Mutations in a nanobody designed against a Micrococcales protein

The target is a putative nucleic acid-binding protein from Micrococcales: MNVLDANVVIGFLDGANANHEQAVALLGSRLGKPLGMHEVTIAEVLAGPAQLGRAAAQQVWAAIQELGVSPLDRVASPLDVALMRSSAGLPIPDCLVILSAGPVSDANPILTFDERLASKARQMGYTVLP

The starting nanobody, numbered sequentially like the target, is: QVQLVESGGGLVQAGGSLRLSCAASGFTLEIFAVHWYRQAPGKEREWVAAITTRRDRTHYADSVKGRFTISRDNAKNTVYLQMNSLKPEDTAVYYCNVFAKLGEYVFRMYWGQGTQVTVSS

This is the structural model for those sequences.
């Protein structure tokens, strides 16, 4: 399961995004493979379009589904989320990205352009792309 | 009506070359990233190459770097995949793909029907 951070999906969908070139190469290479995002991470992607209203947010959500992204929930107990936030110093949404990968495994890479998230996840033993 | 049509596939001996085309109708390819994928019998579809909306930016899978070149002809609304030094493991159906932005927040994924490439040893 490739676990996606919001900035990878935003970068892919928006040709003006600073990460667009990297997101095209990274996410393009993974299309057709299992892709997952926590529901909170999906909500982060939808936040911009939601400022224009429900219809805009629904269209971006449909785009996420068309990419083949599976929404994830219940990836960890509230205790596990709190413990990761305490030890990693990351905001809860970033902790949920990491926890969505499950146990440390090369089979469940985390895809993100956030350098702090990437550094902390690697320190825990996760594979992080790019 | 939006369509992507691949062409240029065929049978070629190992070491040979082919040029695939992905022609679009119903929208302009210039403003979208265009991807090539391939699927061999009994295998999952794999990504091959991409050309982004910035026309000097190309990306390749490691297995094809140095052998394949993706390019765009905006006047013909067409993207090409030049495949050189072909190997039997390049045998697959090749697809082009666009994830098109049709409005501010309107997106649609389009696939072509595919073109068969067969590389004999």
């Amino acid at each position: 399961m490739n676990v996606l951070d919001a900035n990878v999906v935003i970068g892919f969908l928006d040709g003006a995004n600073a990460n667009h070139e990297q997101a095209v190469a990274l996410l393009g290479s993974r299309l057709g493979k299992p892709l997952g995002m926590h529901e909170v991470t999906i909500a982060e992607v939808l936040a911009g379009p939601a400022q224009l209203g429900r219809a805009a947010a629904q269209q971006v959500w449909a785009a996420i589904q068309e990419l083949g992204v599976s929404p994830l929930d219940r990836v960890a107990s509230p205790l596990d989320v709190a413990l990761m936030r305490s030890s990693a110093g990351l905001p809860i949404p970033d902790c949920l990205v990491i926890l969505s990968a499950g146990p440390v495994s090369d089979a469940n890479p985390i895809l993100t352009f956030d350098e702090r998230l990437a550094s902390k996840a690697r320190q825990m033993g996760y594979t992080v792309l790019p | 009506q939006v369509q992507l049509v691949e062409s240029g596939g065929g049978l070629v001996q190992a070491g040979g070359s082919l040029r695939l085309s992905c022609a679009a109708s119903g929208f302009t390819l210039e403003i979208f990233a265009v991807h090539w994928y391939r699927q061999a019998p009994g295998k999952e579809r794999e990504w091959v190459a991409a050309i982004t909306t910035r026309r000097d930016r190309t990306h390749y899978a490691d297995s094809v770097k140095g052998r394949f070149t993706i390019s765009r002809d905006n006047a013909k609304n067409t993207v090409y995949l030049q495949m050189n030094s072909l190997k039997p493991e390049d045998t697959a159906v090749y697809y082009c793909n666009v994830f098109a932005k049709l409005g501010e927040y309107v997106f649609r994924m389009y696939w072509g029907q595919g073109t068969q490439v067969t590389v004999s040893s």

All structures and binding outcomes here are predictions, with no experimental measurement behind them.

1. Computed against the starting sequence, T53Y, Y105F and F107L together are strongly negative for binding. In the parent, T53 of CDR2 only grazes target H20. In CDR3, Y105 lies against target P49, L52, A56 and V60, and F107 against target L13 and A63. The variant adds bulk at the first site, removes a hydroxyl at the second and loses a ring at the third. It cannot be placed reliably on the target, and the three effects cannot be separated.

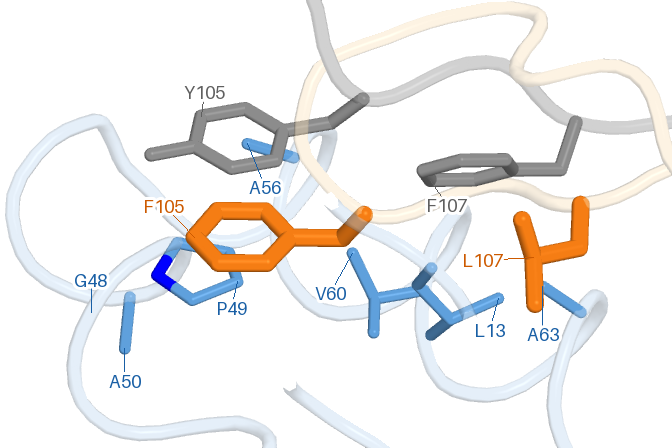
Y105F and F107L, overlaid on the parent's pose near target L13, P49, V60 and A63, with old side chains gray, new ones orange and target residues blue. Only one of the repeated predictions is pictured each time, with dashes for its possible hydrogen bonds; some don't hold up in repeat predictions, and the text doesn't count them.

2. The combination of F99G, Y105F and F107T is predicted to destabilize the complex greatly. The parent's F99, in CDR3, rests on target F12, L13, A63, E66 and L67, a largely nonpolar surface that suits a phenyl ring. Glycine removes that side chain, while threonine puts a small polar group where F107 covered target L13 and A63. No dependable pose emerges. Lost hydrophobic burial is a plausible cause, although no single mutation can be blamed.

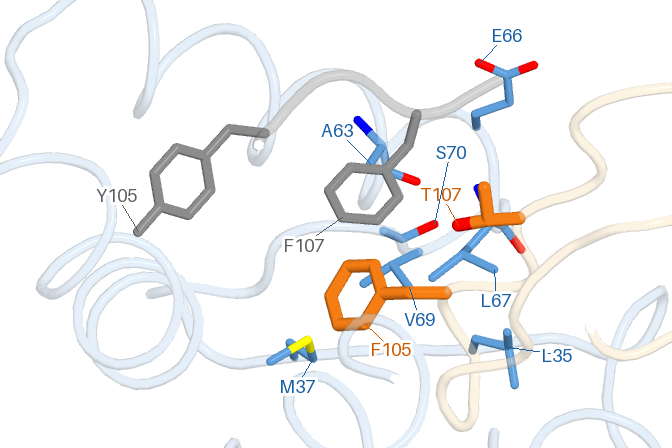
Y105F and F107T, overlaid on the parent's pose, with target A63, E66 and L67.

3. With H35Y, F99R and M109W, the binder is expected to grip the target less well. In the parent, H35 of CDR1 contacts target V24, and M109 of CDR3 lies against target E66 and L67 while its backbone hydrogen-bonds to E66. The variant enlarges both side chains and brings a charge to the mostly nonpolar site of F99. Crowding or charge burial could each be costly, but its placement is too uncertain to decide between them.

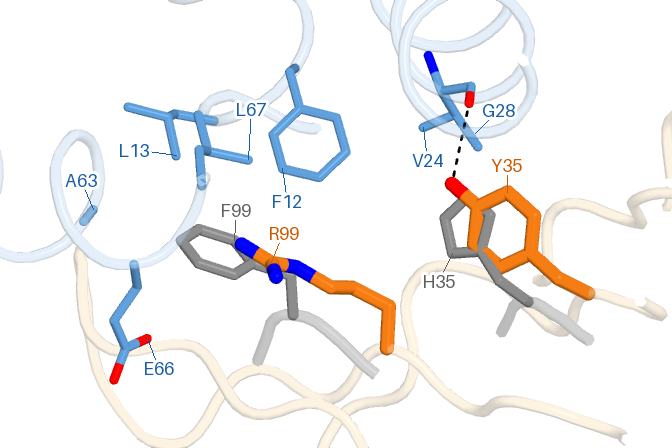
F99R and H35Y with target F12, L13, V24 and L67.

4. A50Y, computed against the parent sequence, is strongly negative for binding. Binder A50, in CDR2, makes only marginal contact with target V24, and the tyrosine variant has no trustworthy pose. Since this is the only mutation, the likely inference is that the space beside this target helix is too tight for a large ring. A light contact need not mean there is room to fill.

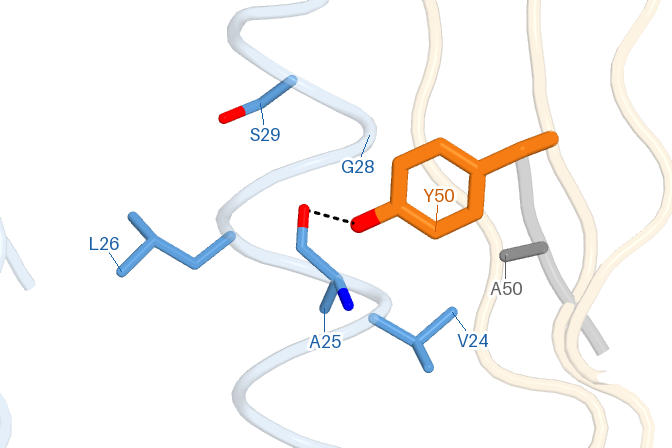
A50Y beside target V24, A25 and G28.

5. Y105F alone is predicted to stabilize the complex, and this variant becomes the parent sequence. Binder F105 keeps the tyrosine's contacts with target P49, L52, A56 and V60 and also reaches Q59. The patch is mostly aliphatic, so removing the hydroxyl probably spares the cost of desolvating a polar group while preserving the ring's fit. The same mutation was present in variants 1 and 2, whose losses therefore more likely arise from the accompanying changes.

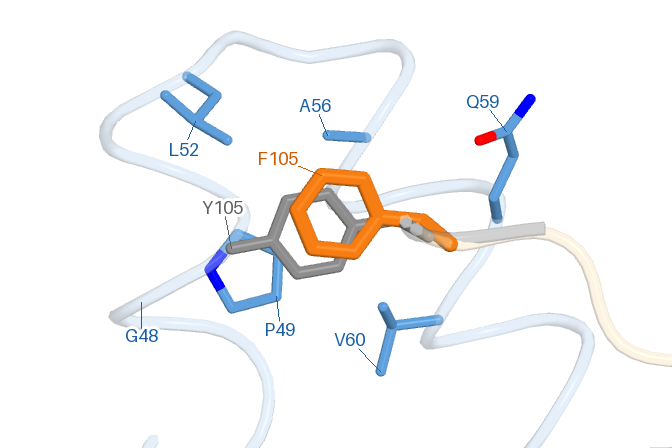
Y105F among target P49, L52, A56, Q59 and V60.

6. With F105W, the modelled grip on the target weakens. The tryptophan still lies against target P49, L52, A56 and V60, but loses the contact with Q59. Its larger indole, which carries a polar NH, may fit this patch less closely than a phenyl ring. The parent keeps F105.

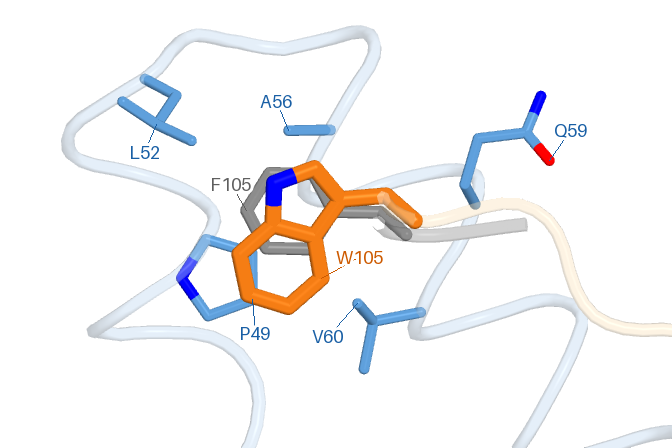
F105W with target P49, L52, A56, Q59 and V60.

7. Relative to the parent sequence, M109E is computed to be strongly negative for binding. The binder's methionine contacts target E66 and L67 and makes a backbone hydrogen bond to E66, whereas the glutamate variant finds no reliable pose. A carboxylate here would sit beside both an acidic side chain and a leucine, so charge repulsion and poor solvation are reasonable explanations.

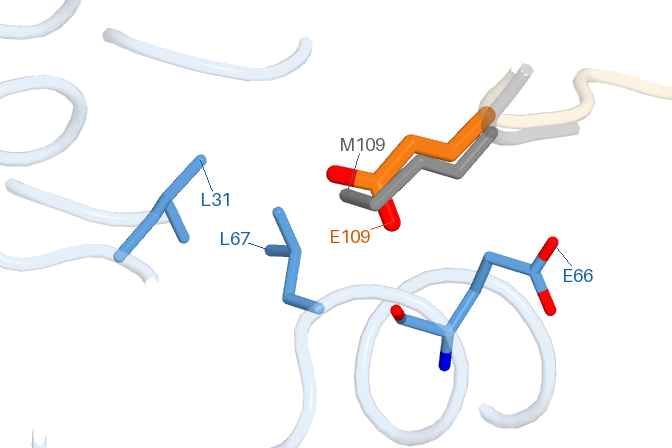
M109E, overlaid on the parent's pose, near target L31, E66 and L67.

8. The predicted outcome of V106Y is a less stable complex. Binder V106, in CDR3, sits against target Q59, which the tyrosine only brushes. The larger side chain thus gives less contact. The compact, branched valine may fit better here, or may help shape the loop between the binder's F105 and F107.

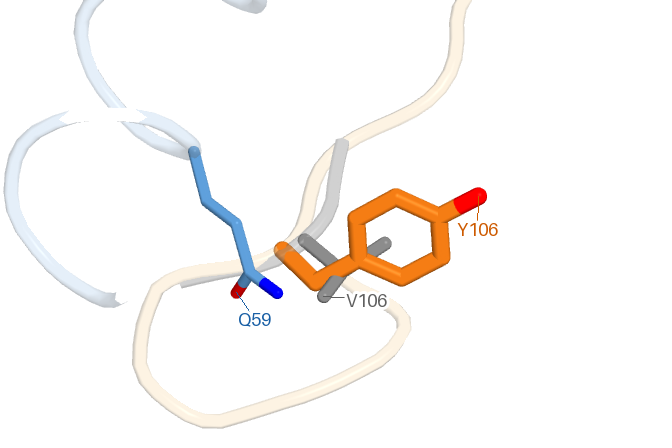
V106Y beside target Q59.

9. With R54F, K101P and F107L, the binder is predicted to hold the target far less well. The parent's R54, in CDR2, hydrogen-bonds to the backbone of target G15 and N17, which a phenylalanine side chain cannot do. Binder K101 scarcely reaches target L13, but proline could constrain CDR3, and leucine removes the ring lying on target L13 and A63. The variant has no credible placement. F107L also appeared in variant 1, but neither variant isolates its effect.

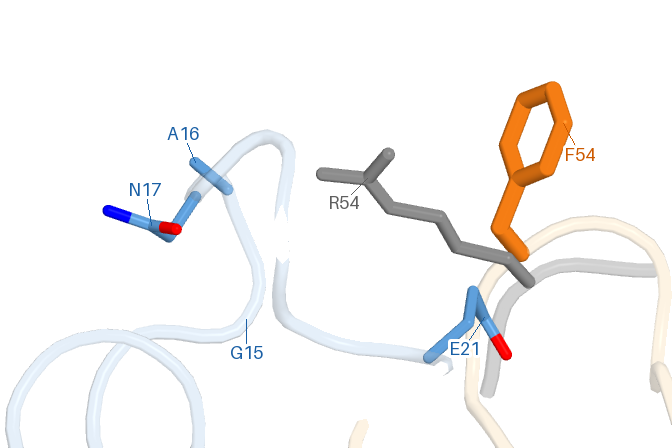
R54F near target G15, A16, N17 and E21.

10. Computed against the parent, R54T, H59Y and F105L are together strongly negative for binding. Threonine lacks the reach of the arginine that bonds to the backbone of target G15 and N17. Tyrosine replaces a CDR2 histidine that hydrogen-bonds to target E21 and contacts A25, and leucine offers no flat ring to the patch around target P49 and V60. Several interactions are disturbed at once, and the pose is too uncertain to show which matters most.

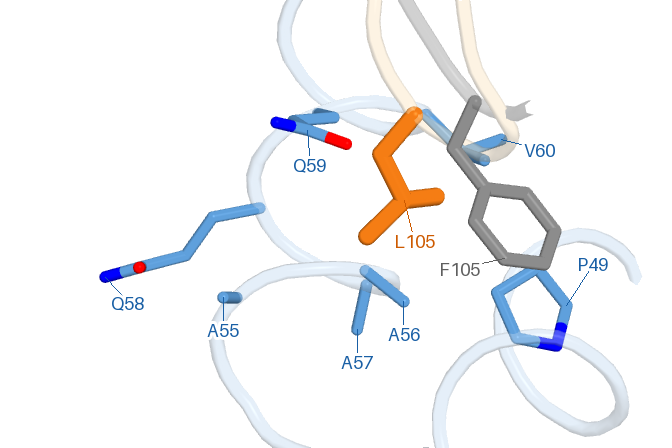
F105L, overlaid on the parent's pose, with target P49, A56, Q59 and V60.

11. F105H is expected to destabilize the complex. The contacts of binder F105 with target P49, L52, A56, Q59 and V60 give way to a model with no well-defined pose. Histidine is aromatic but smaller and more polar. Since tyrosine and tryptophan also fall short of phenylalanine, this patch appears to prefer a wholly nonpolar ring of moderate size.

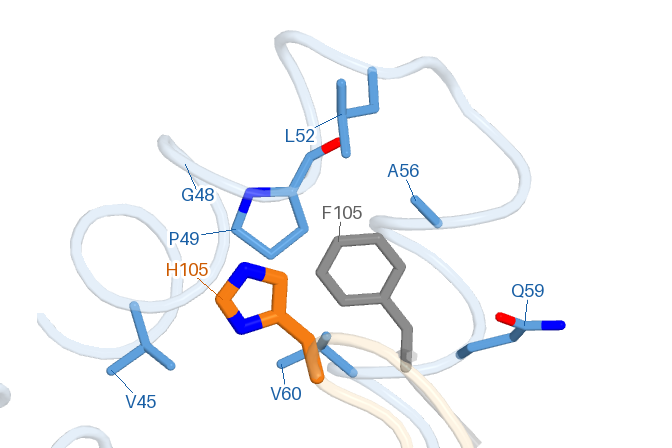
F105H, overlaid on the parent's pose, among target P49, L52, A56 and V60.

12. With R54Y, the binder's computed hold on the target is weaker. The hydrogen bonds from binder R54 to the backbone of target G15 and N17 disappear, leaving only a glancing contact between the tyrosine and target E21. Arginine's long, flexible chain and its donor groups probably suit this loop better than a rigid ring. Variants 9 and 10 are consistent with that reading, although both carry other mutations.

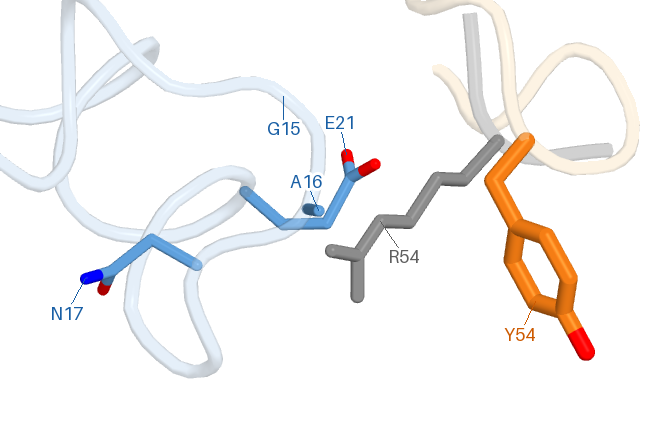
R54Y with target G15, A16, N17 and E21.

13. A33S, computed against the parent sequence, is positive for binding and is carried forward. At this CDR1 position, alanine and serine alike make only faint contact with target V24. Elsewhere, binder F99 loses its contact with target E66. These contacts do not explain the gain.

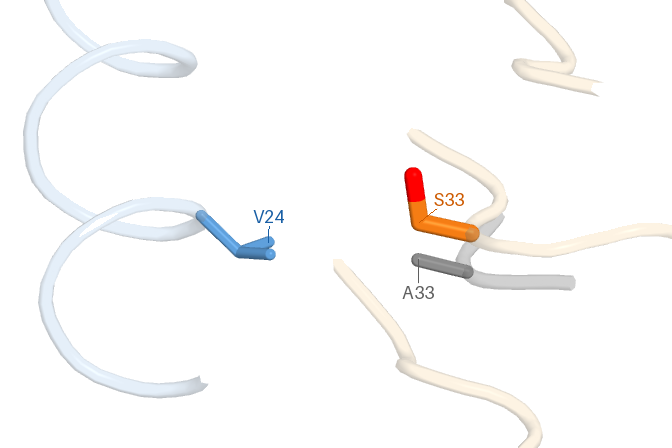
A33S beside target V24.

14. The predicted outcome of F32M, T52I and M109S is a greatly destabilized complex. The parent's F32, in CDR1, covers target L13, D14, G15 and H20, while T52 of CDR2 hydrogen-bonds to target E21 and contacts V24. Methionine removes the ring, isoleucine removes the hydroxyl, and serine is too short to reproduce the packing of M109 on target E66 and L67. No reliable pose results, and the loss cannot be divided among the mutations.

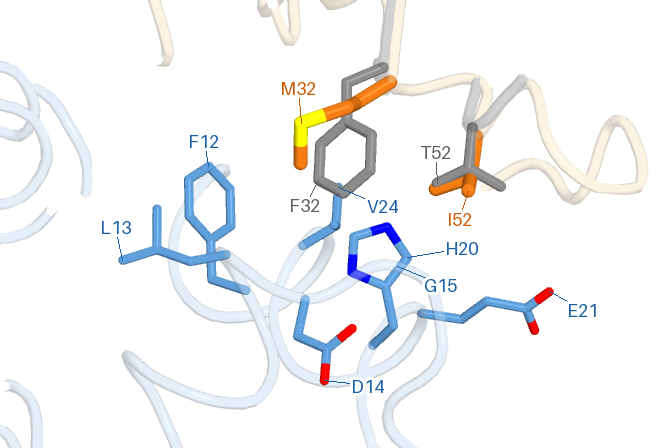
F32M and T52I with target L13, G15, H20, E21 and V24.

15. With F32L, R57S and F107Y, the binder is predicted to grip the target much better, and all three mutations enter the parent sequence. Binder Y107 retains the packing on target L13 and A63 and adds a hydrogen bond to the L13 backbone. L32 only skims target F12, L13, G15 and H20, giving up the closer packing of phenylalanine. In CDR2, S57 contacts target E21 as arginine did, and T52 gains contact with target H20. The new hydrogen bond is an attractive explanation, since tyrosine adds a donor without sacrificing the ring, but the gain can be assigned only to the set.

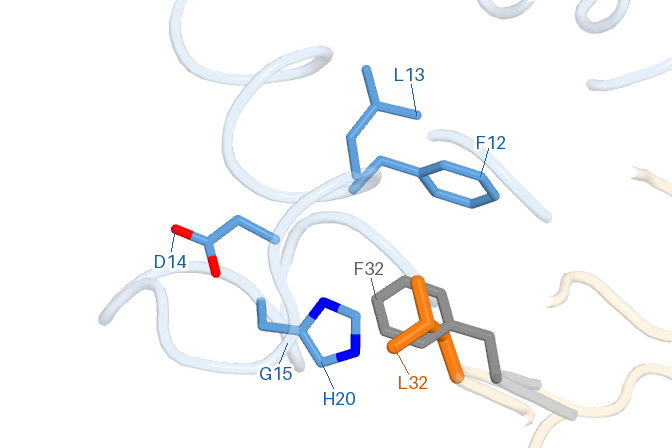
F32L near target F12, L13, G15 and H20.

16. Computed against this parent, M109V is negative for binding and is not retained. Valine preserves both the backbone hydrogen bond to target E66 and the packing against it, and binder H59 gains a hydrogen bond to target E21. The contacts therefore leave the loss unexplained, though a short, branched side chain may fill the site less well than flexible methionine.

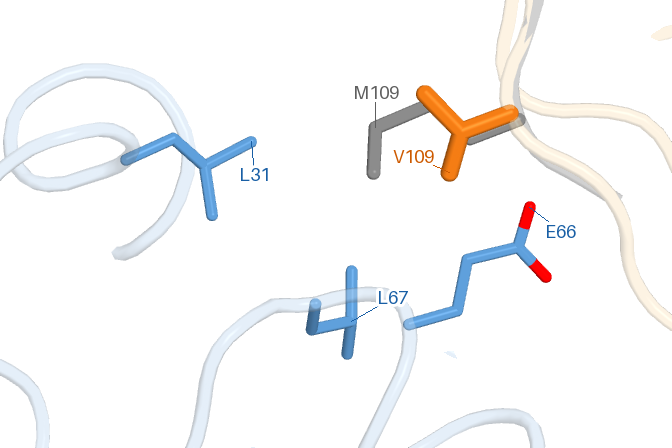
M109V near target L31, E66 and L67.

The best design is variant 15, which carries F32L, A33S, R57S, Y105F and F107Y. It is predicted to bind much better than the starting nanobody, with a confidently modelled interface.

Its sequence is: QVQLVESGGGLVQAGGSLRLSCAASGFTLEILSVHWYRQAPGKEREWVAAITTRRDSTHYADSVKGRFTISRDNAKNTVYLQMNSLKPEDTAVYYCNVFAKLGEFVYRMYWGQGTQVTVSS

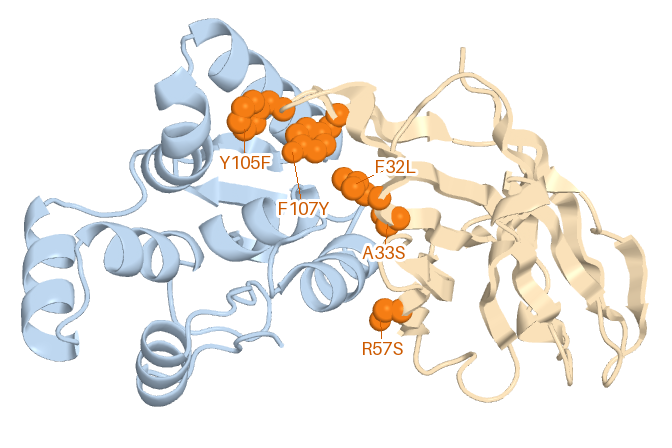
The final complex, with the target pale blue, the binder pale orange and side chains that differ from the start shown as orange spheres.

The predictions favor a binder whose CDR3 covers the target's nonpolar helical surfaces with aromatic rings. Binder F99 lies on target F12 and L13, and F105 on target P49, L52, A56 and V60, where phenylalanine outperforms tyrosine, tryptophan and histidine. Binder Y107 covers target L13 and A63 and bonds to the L13 backbone, although it and the smaller L32 and S57 are supported only as a group. Compact valine is preferred to tyrosine at binder position 106, against target Q59, and methionine to valine or glutamate at 109, against target E66.

Around target E21, the models favor a polar CDR2, with T52, S57 and H59 in contact and R55 forming a salt bridge. Arginine is preferred at binder position 54, beside target G15, though its earlier hydrogen bonds are absent from the final model. Binder S33 and H35 meet target V24. From the framework, W47 rests on target A25, G28 and S29, while Y37 contacts target L31 and bonds to the G28 backbone. The clearest things to avoid, on these predictions, are tyrosine at binder positions 50, 54 and 106, a polar or oversized ring at 105, and a negative charge at 109.